Mutating a minibinder against a bacterial DUF5348 domain-containing protein

The starting design is a helical minibinder of 79 residues that sits against a mostly loop-built surface of its target, a bacterial DUF5348 domain-containing protein. All structures and binding changes here come from computation rather than measurement.

Target sequence: MIRDKLYTKYLSDITSLAEKLDNALNNLPSCSDGETMEESEIRSAIYRAAENLNDAKWAIEHFSKPVKEGRLRKNSYGKFEIDFNQGGTSYPLSCGRSIEIYLAADEEIGRDGGWYSGRVEHNNQGYYFYGQWKTLLYDGMKVRERVD

Starting binder sequence: SSEEAFKKLRKIGELLSDEKDAKDFLAVINEAEKLFNQGKYDEVIELVKNAKFSPRLRKQKEVALRVLRELIAEELESQ

Structure prediction before any mutation:
């Protein structure tokens, strides 16, 4: 939960600046037409700045959304679904799906207990959470999704 | 032992999903081990203290400093 509105206060400014930088990039000559080293370095820097502003925009918008909490359950096809605490079940979770999981504290690795944001991914060990920490998904895992 | 300590620290990096975070953390641990094996213990601590990790790795940096300070203390006592 966002407790202090200062974290979201500058969303419109961030959005406007991101749009200005995206427009600036679109107005530059094609880089295939021969940029100097100085021009290439400046283009790259503007591109990275625009990326960072768009990332900030996304984070503010995404984490301002309410959540639905539930528990994971593996279905008969080996994919996980969320059984929501207030009723209903998610579609099966595919790779790339945004999800938040609850992890206990672990002092040996310096992990605070709490919610962690990330996405569902898959490897040779099965479906796992990809966020600050890698964690295999399992039945009963406490999870939540951001909702529109 | 030093092998156990650096193995524990590398495990932290292996559990991090973000490629940049993992790369930054493991690079510092690898250099710390190199300095430790050369007996440059003050440089080990300064390297980790001055590491520029993402702010979300603050606690992992603290764990690394604690483990390395304990390791160095053990090594000096055994000399």
């Amino acid at each position: 939960m966002i407790r202090d509105k200062l974290y979201t206060k500058y969303l419109s400014d961030i959005t406007s600046l991101a749009e200005k930088l995206d427009n600036a990039l679109n107005n530059l000559p094609s880089c295939s037409d021969g940029e100097t080293m100085e021009e290439s370095e400046i283009r790259s820097a503007i591109y990275r700045a625009a990326e960072n502003l768009n990332d900030a925009k996304w984070a503010i918008e995404h984490f301002s959304k309410p959540v639905k909490e539930g528990r994971l359950r593996k279905n008969s096809y080996g994919k996980f679904e969320i059984d929501f605490n207030q009723g209903g079940t998610s579609y099966p979770l595919s790779c790339g799906r945004s999800i938040e999981i609850y992890l206990a504290a672990d002092e040996e690795i310096g992990r605070d207990g709490g919610w962690y944001s990330g996405r569902v991914e898959h490897n040779n060990q099965g479906y796992y959470f990809y966020g600050q920490w890698k964690t295999l998904l399992y039945d009963g895992m406490k999870v939540r999704e951001r909702v529109d | 032992s030093s092998e156990e300590a650096f193995k524990k620290l590398r495990k932290i990096g292996e559990l991090l999903s973000d490629e940049k975070d993992a790369k930054d953390f493991l690079a510092v641990i690898n250099e710390a081990e190199k300095l430790f094996n050369q007996g440059k213990y003050d440089e080990v601590i300064e390297l980790v203290k001055n590491a520029k990790f993402s702010p979300r790795l603050r606690k992992q940096k603290e764990v690394a400093l604690r483990v390395l300070r304990e390791l160095i203390a053990e090594e000096l006592e055994s000399q």

In the binder's first helix, Ile12 and Leu15 rest on target Ile109, and Leu15 also meets target Trp133 and Lys134. In the following loop, Leu16 lies against target Trp133, while Ser17 hydrogen-bonds along the target from Tyr130 to Lys134. Farther on, binder Arg56 contacts target Gln132, Lys59 forms a salt bridge with target Asp112, and Gln60 hydrogen-bonds to the target backbone at Ile109 and Gly110. Each variant is compared with the parent sequence, meaning the best design so far.

1. Problem: True or false: the S17Y variant is predicted to outperform the parent sequence. Solution: False, it is predicted to underperform. Binder Ser17 hydrogen-bonds to the target backbone from Gly131 to Lys134, whereas the tyrosine variant cannot be placed reliably. A bulky ring probably does not fit where serine approaches the backbone so closely.

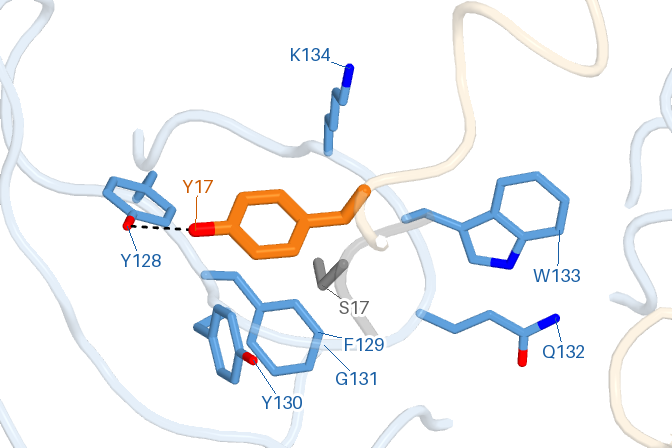
S17Y is shown beside target Tyr128 through Lys134, with the old side chain gray, the new one orange and target residues blue. Dashes in these pictures mark polar contacts in a single prediction; a bond that most other predictions lack is treated as absent in the text.

2. Problem: Does L16G/K59S undermine the parent sequence's predicted binding? Solution: Yes, it undermines it. Binder Leu16 covers target Trp133, and Lys59 lies against target Gly110 and pairs with Asp112. The variant has no dependable docking position. Losing either the nonpolar cover or the positive charge could be responsible.

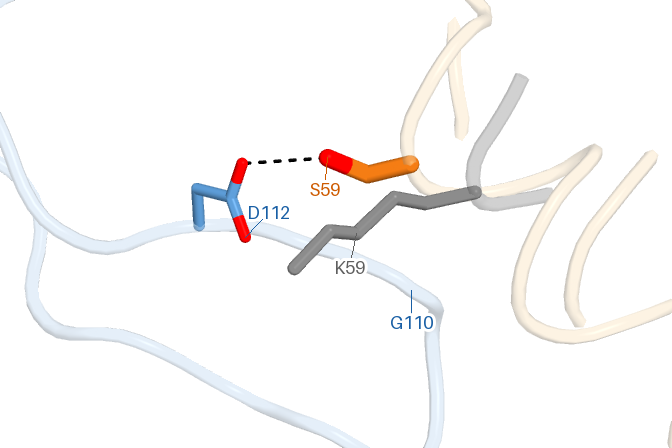
K59S is shown with target Gly110 and Asp112.

3. Problem: True or false: R66K changes predicted binding very little. Solution: True. Arg66, in the binder's fourth helix, only grazes target Glu107, and lysine makes no lasting contact. Binder Ser17 also loses its hydrogen bond to the target Trp133 backbone, at no evident cost. The parent sequence stays.

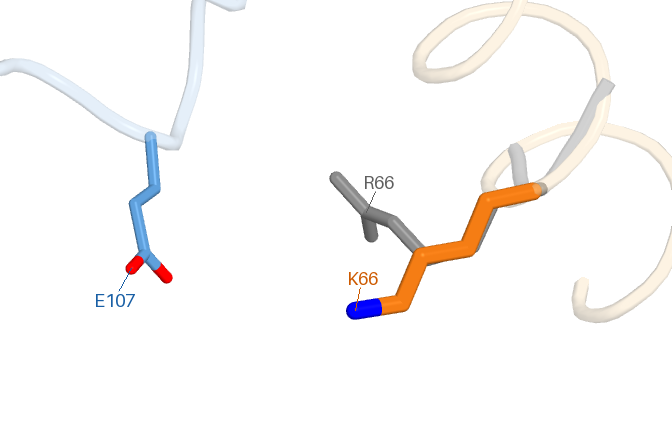
R66K is shown with target Glu107.

4. Problem: Would L15V/V63M strengthen the binder's modelled grip? Solution: No, it weakens it. Binder Leu15 nestles against target Ile109 and Trp133, while Val63 in the fourth helix skims target Glu107 through Gly110. No convincing complex emerges after the change. Valine may be too short at 15, or methionine too long at 63, but the effects cannot be separated.

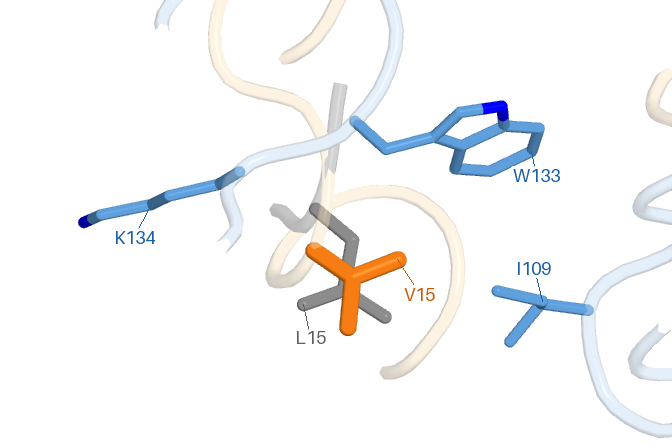
L15V is shown with target Ile109, Trp133 and Lys134.

5. Problem: Is the R66Y variant predicted to bind more tightly than the parent sequence? Solution: No, about as tightly, and it is not kept. Like lysine, tyrosine gives up the faint contact with target Glu107, and binder Ser17 again loses its bond to target Trp133. Two such different replacements suggest that position 66 contributes little.

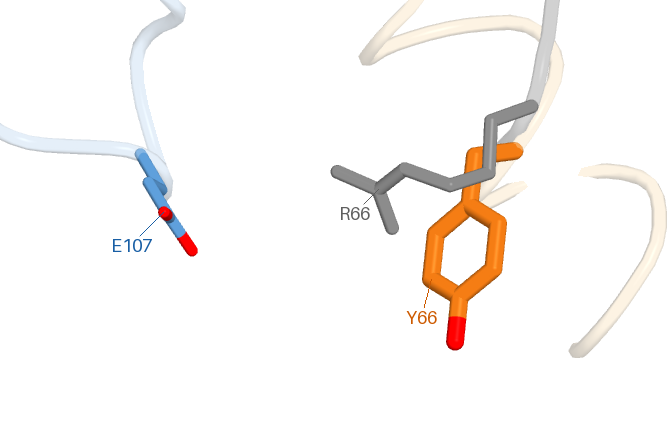
R66Y is shown with target Glu107.

6. Problem: True or false: the Q60I variant is expected to bind better than the parent sequence. Solution: False, it is expected to bind worse. Gln60, in the binder's fourth helix, hydrogen-bonds to the backbone of target Ile109 and Gly110 and leans on Trp133. With isoleucine the binder's placement becomes uncertain, plausibly because a hydrocarbon side chain cannot make those bonds.

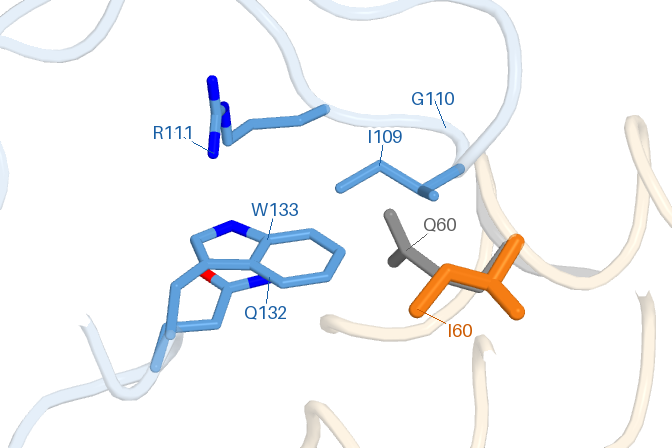
Q60I is shown with target Ile109, Gly110, Arg111, Gln132 and Trp133.

7. Problem: Does L16H erode the parent sequence's computed binding? Solution: Yes, it erodes it. Binder Leu16 offers a nonpolar surface to target Trp133, and the histidine variant finds no well-defined position on the target. A flat, more polar ring may be a poorer partner for this tryptophan.

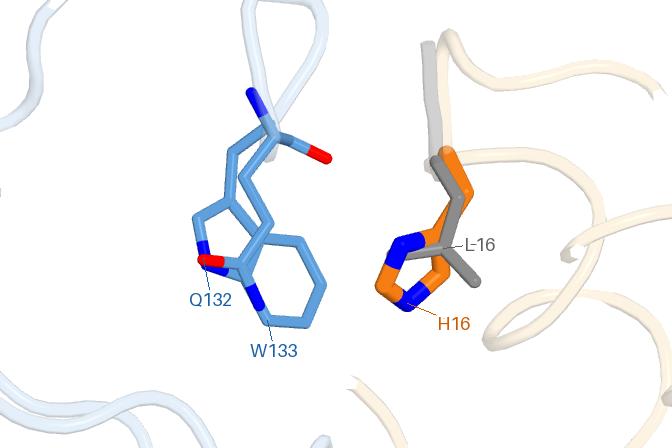
L16H is shown with target Gln132 and Trp133.

8. Problem: True or false: L16M leaves predicted binding nearly unchanged. Solution: True, so leucine stays. Methionine trades the contact with target Trp133 for glancing ones with Gln132 and Lys134, and binder Ser17 loses hydrogen bonds to the backbones of those residues. The contacts do not explain the tie. Perhaps a flexible nonpolar chain supports the binder loop better than glycine or histidine does.

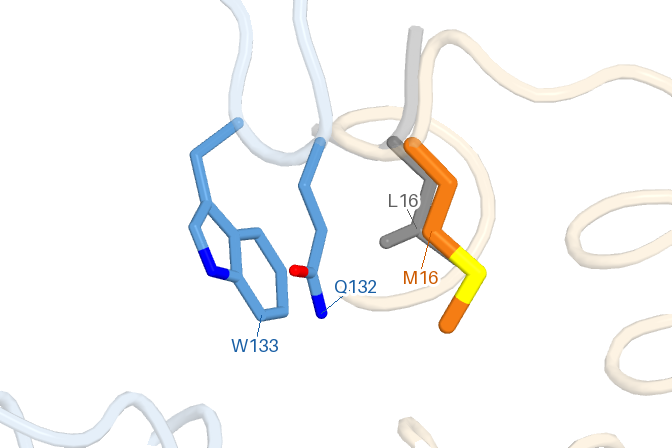
L16M is shown with target Gln132 and Trp133.

9. Problem: Would E19S/L57A strengthen the predicted hold on the target? Solution: No, it weakens it. Glu19, in the binder's second helix, only brushes target Tyr130, as binder loop residue Leu57 does target Gln132. Yet the variant cannot be docked with confidence. Such light contacts explain little, and either mutation might instead disturb the binder's own shape.

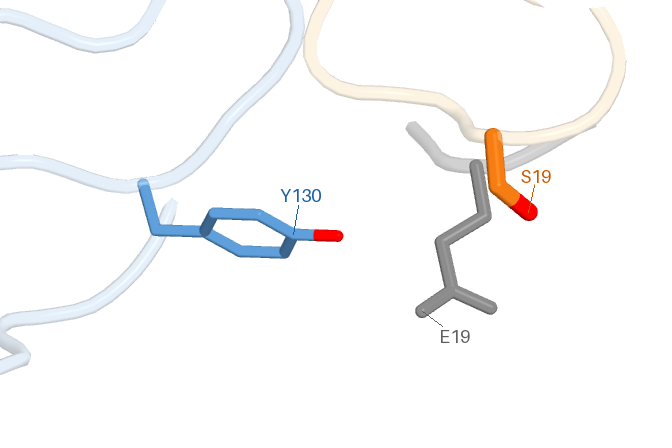
E19S is shown with target Tyr130.

10. Problem: Is the V67T variant computed to bind more tightly than the parent sequence? Solution: Yes, more tightly, and V67T is carried forward. Threonine adds a hydroxyl to the binder's fourth helix while keeping valine's branched shape. Neither residue touches the target consistently, so the contacts do not account for the gain.

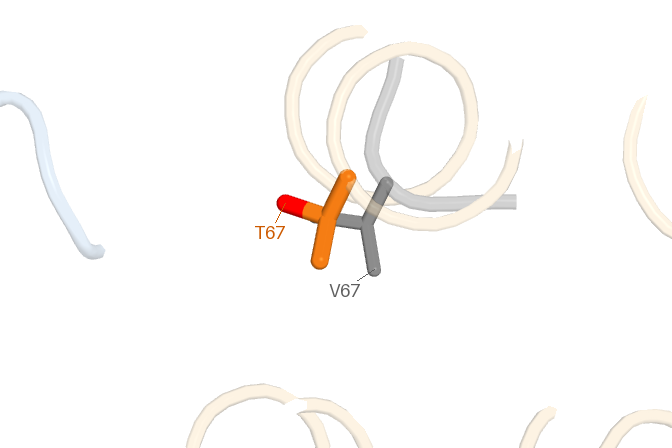
V67T is shown, with no target residue close enough to be drawn.

11. Problem: True or false: the K8R/L15N variant is predicted to outperform the parent sequence. Solution: False, it is predicted to underperform. In the binder's first helix, Lys8 just reaches target Glu108, while Leu15 sits on target Ile109 and Trp133. The variant has no reliable bound arrangement. Polar asparagine seems ill suited to that nonpolar patch, although neither mutation is tested alone.

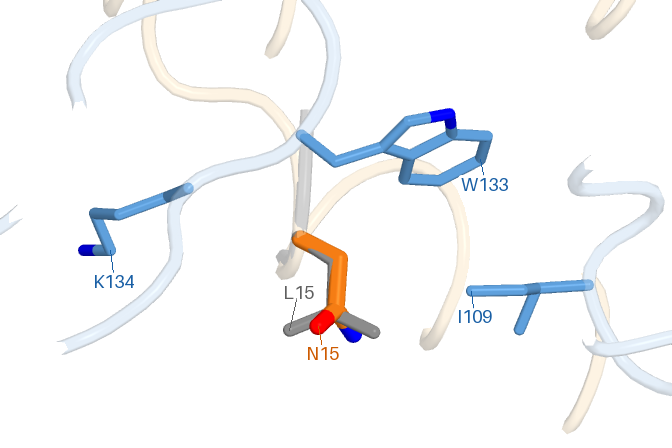
L15N is shown with target Ile109, Trp133 and Lys134.

12. Problem: Does D21E undermine the parent sequence's modelled binding? Solution: No, it builds on it, and D21E joins V67T. Neither acid at this position in the binder's second helix holds a steady contact with the target. Elsewhere, binder Arg56 settles against target Gln132, as in the starting design, so the longer side chain may help indirectly.

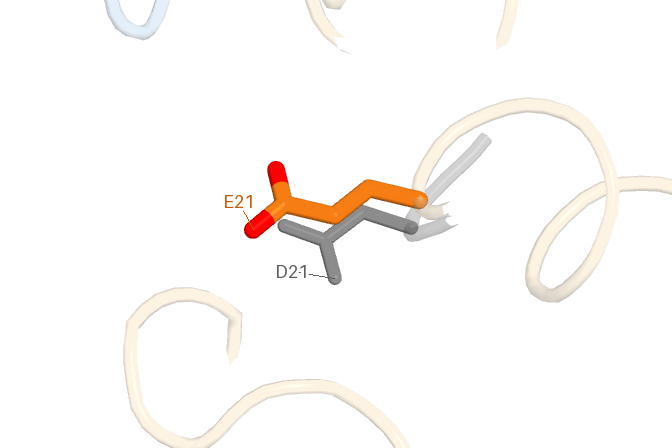
D21E is shown, with no target residue near enough to appear.

13. Problem: True or false: K34A makes little difference to computed binding. Solution: True, and it is not adopted. Neither lysine nor alanine at this site in the binder's second helix engages the target, which probably explains why the charge is dispensable.

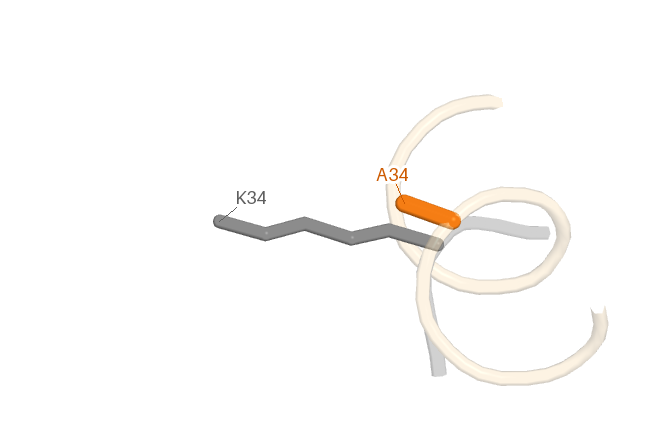
K34A is shown, with no target residue within drawing range.

14. Problem: Would K8R/Q60Y strengthen the predicted grip? Solution: No, it stays roughly where it was, and the parent sequence stands. Binder Arg8 presses more closely on target Glu108, and binder Lys11 gains salt bridges to target Asp106 and Glu108 plus contact with Ile109. Binder Tyr60 lies against target Arg111 and Trp133 but lacks glutamine's hydrogen bonds. Binder Leu15 also loses its packing against target Ile109, as does Lys59 against target Gly110 and Asp112. Gains and losses appear to cancel.

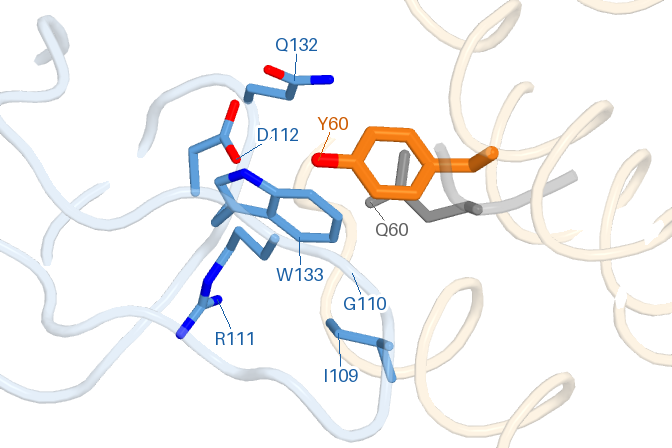
Q60Y is shown with target Ile109 through Asp112, Gln132 and Trp133.

15. Problem: Is the S17N variant expected to bind more tightly than the parent sequence? Solution: No, less tightly. Binder Asn17 keeps serine's contacts with target Tyr130, Gly131 and Gln132. It rests against target Lys134 but hydrogen-bonds to the backbone of Trp133 instead of Lys134. These similar contacts do not clearly explain the loss, though with S17Y the result suggests that this site prefers a small residue.

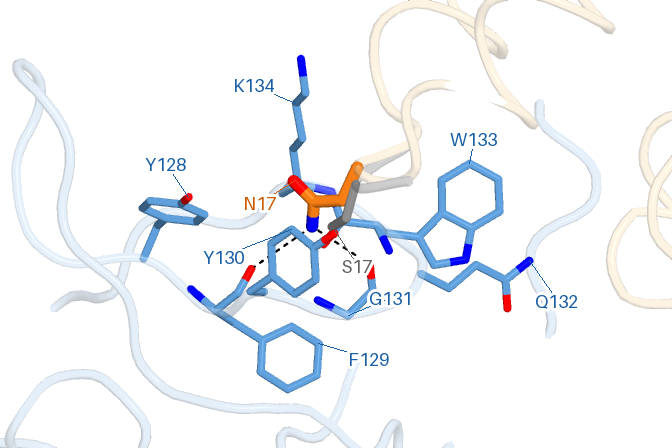
S17N is shown with target Tyr128 through Lys134.

16. Problem: True or false: the G13S/V63T variant is predicted to outperform the parent sequence. Solution: True, and both mutations are kept. Binder Thr63 sits against target Gly110, which valine only skims, while position 13 in the first helix has no steady target contact before or after. Binder Lys8 closes in on target Glu108, although Leu15 leaves target Ile109 and Lys59 leaves target Gly110. Threonine may suit the polar loop backbone, and serine may steady the helix, but neither can be credited alone.

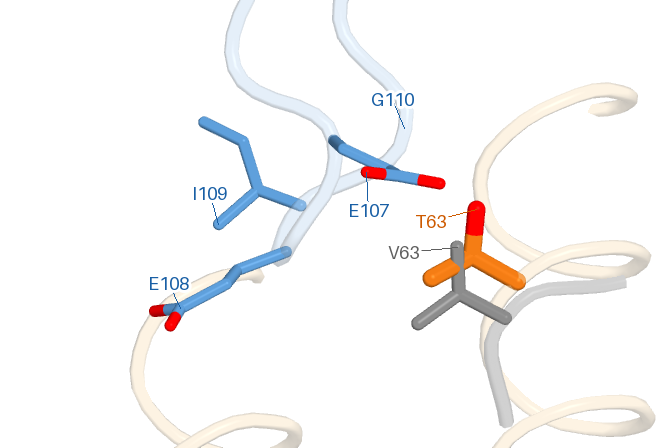
V63T is shown with target Glu107 through Gly110.

17. Problem: Does L15G/Q60K undermine the parent sequence's predicted binding? Solution: Yes, severely. Binder Leu15 and Gln60 both lean on target Trp133, and Gln60 bonds to the target backbone at Ile109 and Gly110. The variant yields no trustworthy complex. Glycine removes the nonpolar side chain and lysine cannot mimic an amide, so both may contribute.

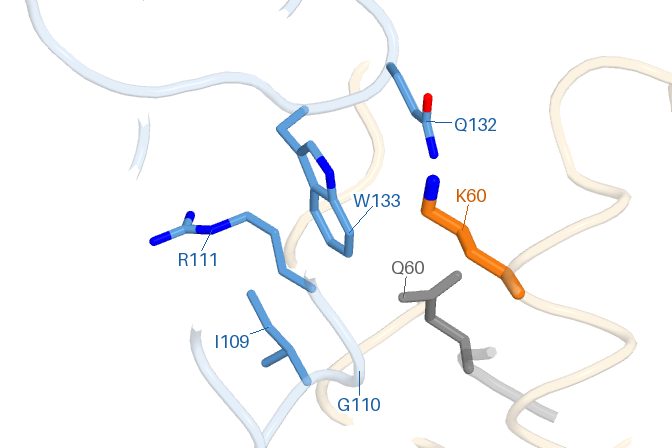
Q60K is shown with target Ile109, Gly110, Arg111, Gln132 and Trp133.

The best design overall carries G13S/D21E/V63T/V67T. Its interface is confidently modelled, and its predicted binding is far better than that of the starting design.

Final binder sequence: SSEEAFKKLRKISELLSDEKEAKDFLAVINEAEKLFNQGKYDEVIELVKNAKFSPRLRKQKETALRTLRELIAEELESQ

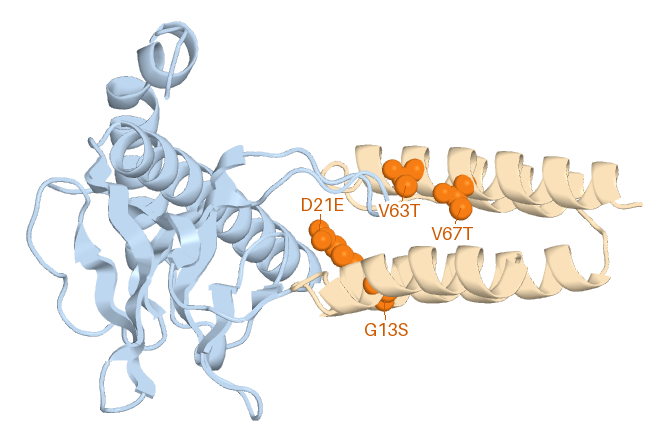
The final complex is shown with the target pale blue, the binder pale orange and the side chains that differ from the start as orange spheres.

Against this target, the predictions favor nonpolar side chains at binder positions 12, 15 and 16 to cover target Ile109 and Trp133, with methionine tolerated at 16. They favor a small serine at 17 and glutamine at 60 for hydrogen bonding to the target backbone, although tyrosine at 60 keeps pace when paired with K8R. Binder Arg56 on target Gln132, Lys8 and Lys59 facing the acidic target residues Glu108 and Asp112, and a compact Thr63 on target Gly110 complete the interface.

The predictions disfavor larger residues at 17, histidine at 16 and isoleucine at 60. On the weaker evidence of paired mutations, they also disfavor shrinking Leu15 or Leu16, making position 15 polar, or removing the charge at 59. They favor keeping the central contacts intact and making modest substitutions at the edge of the interface or beyond it.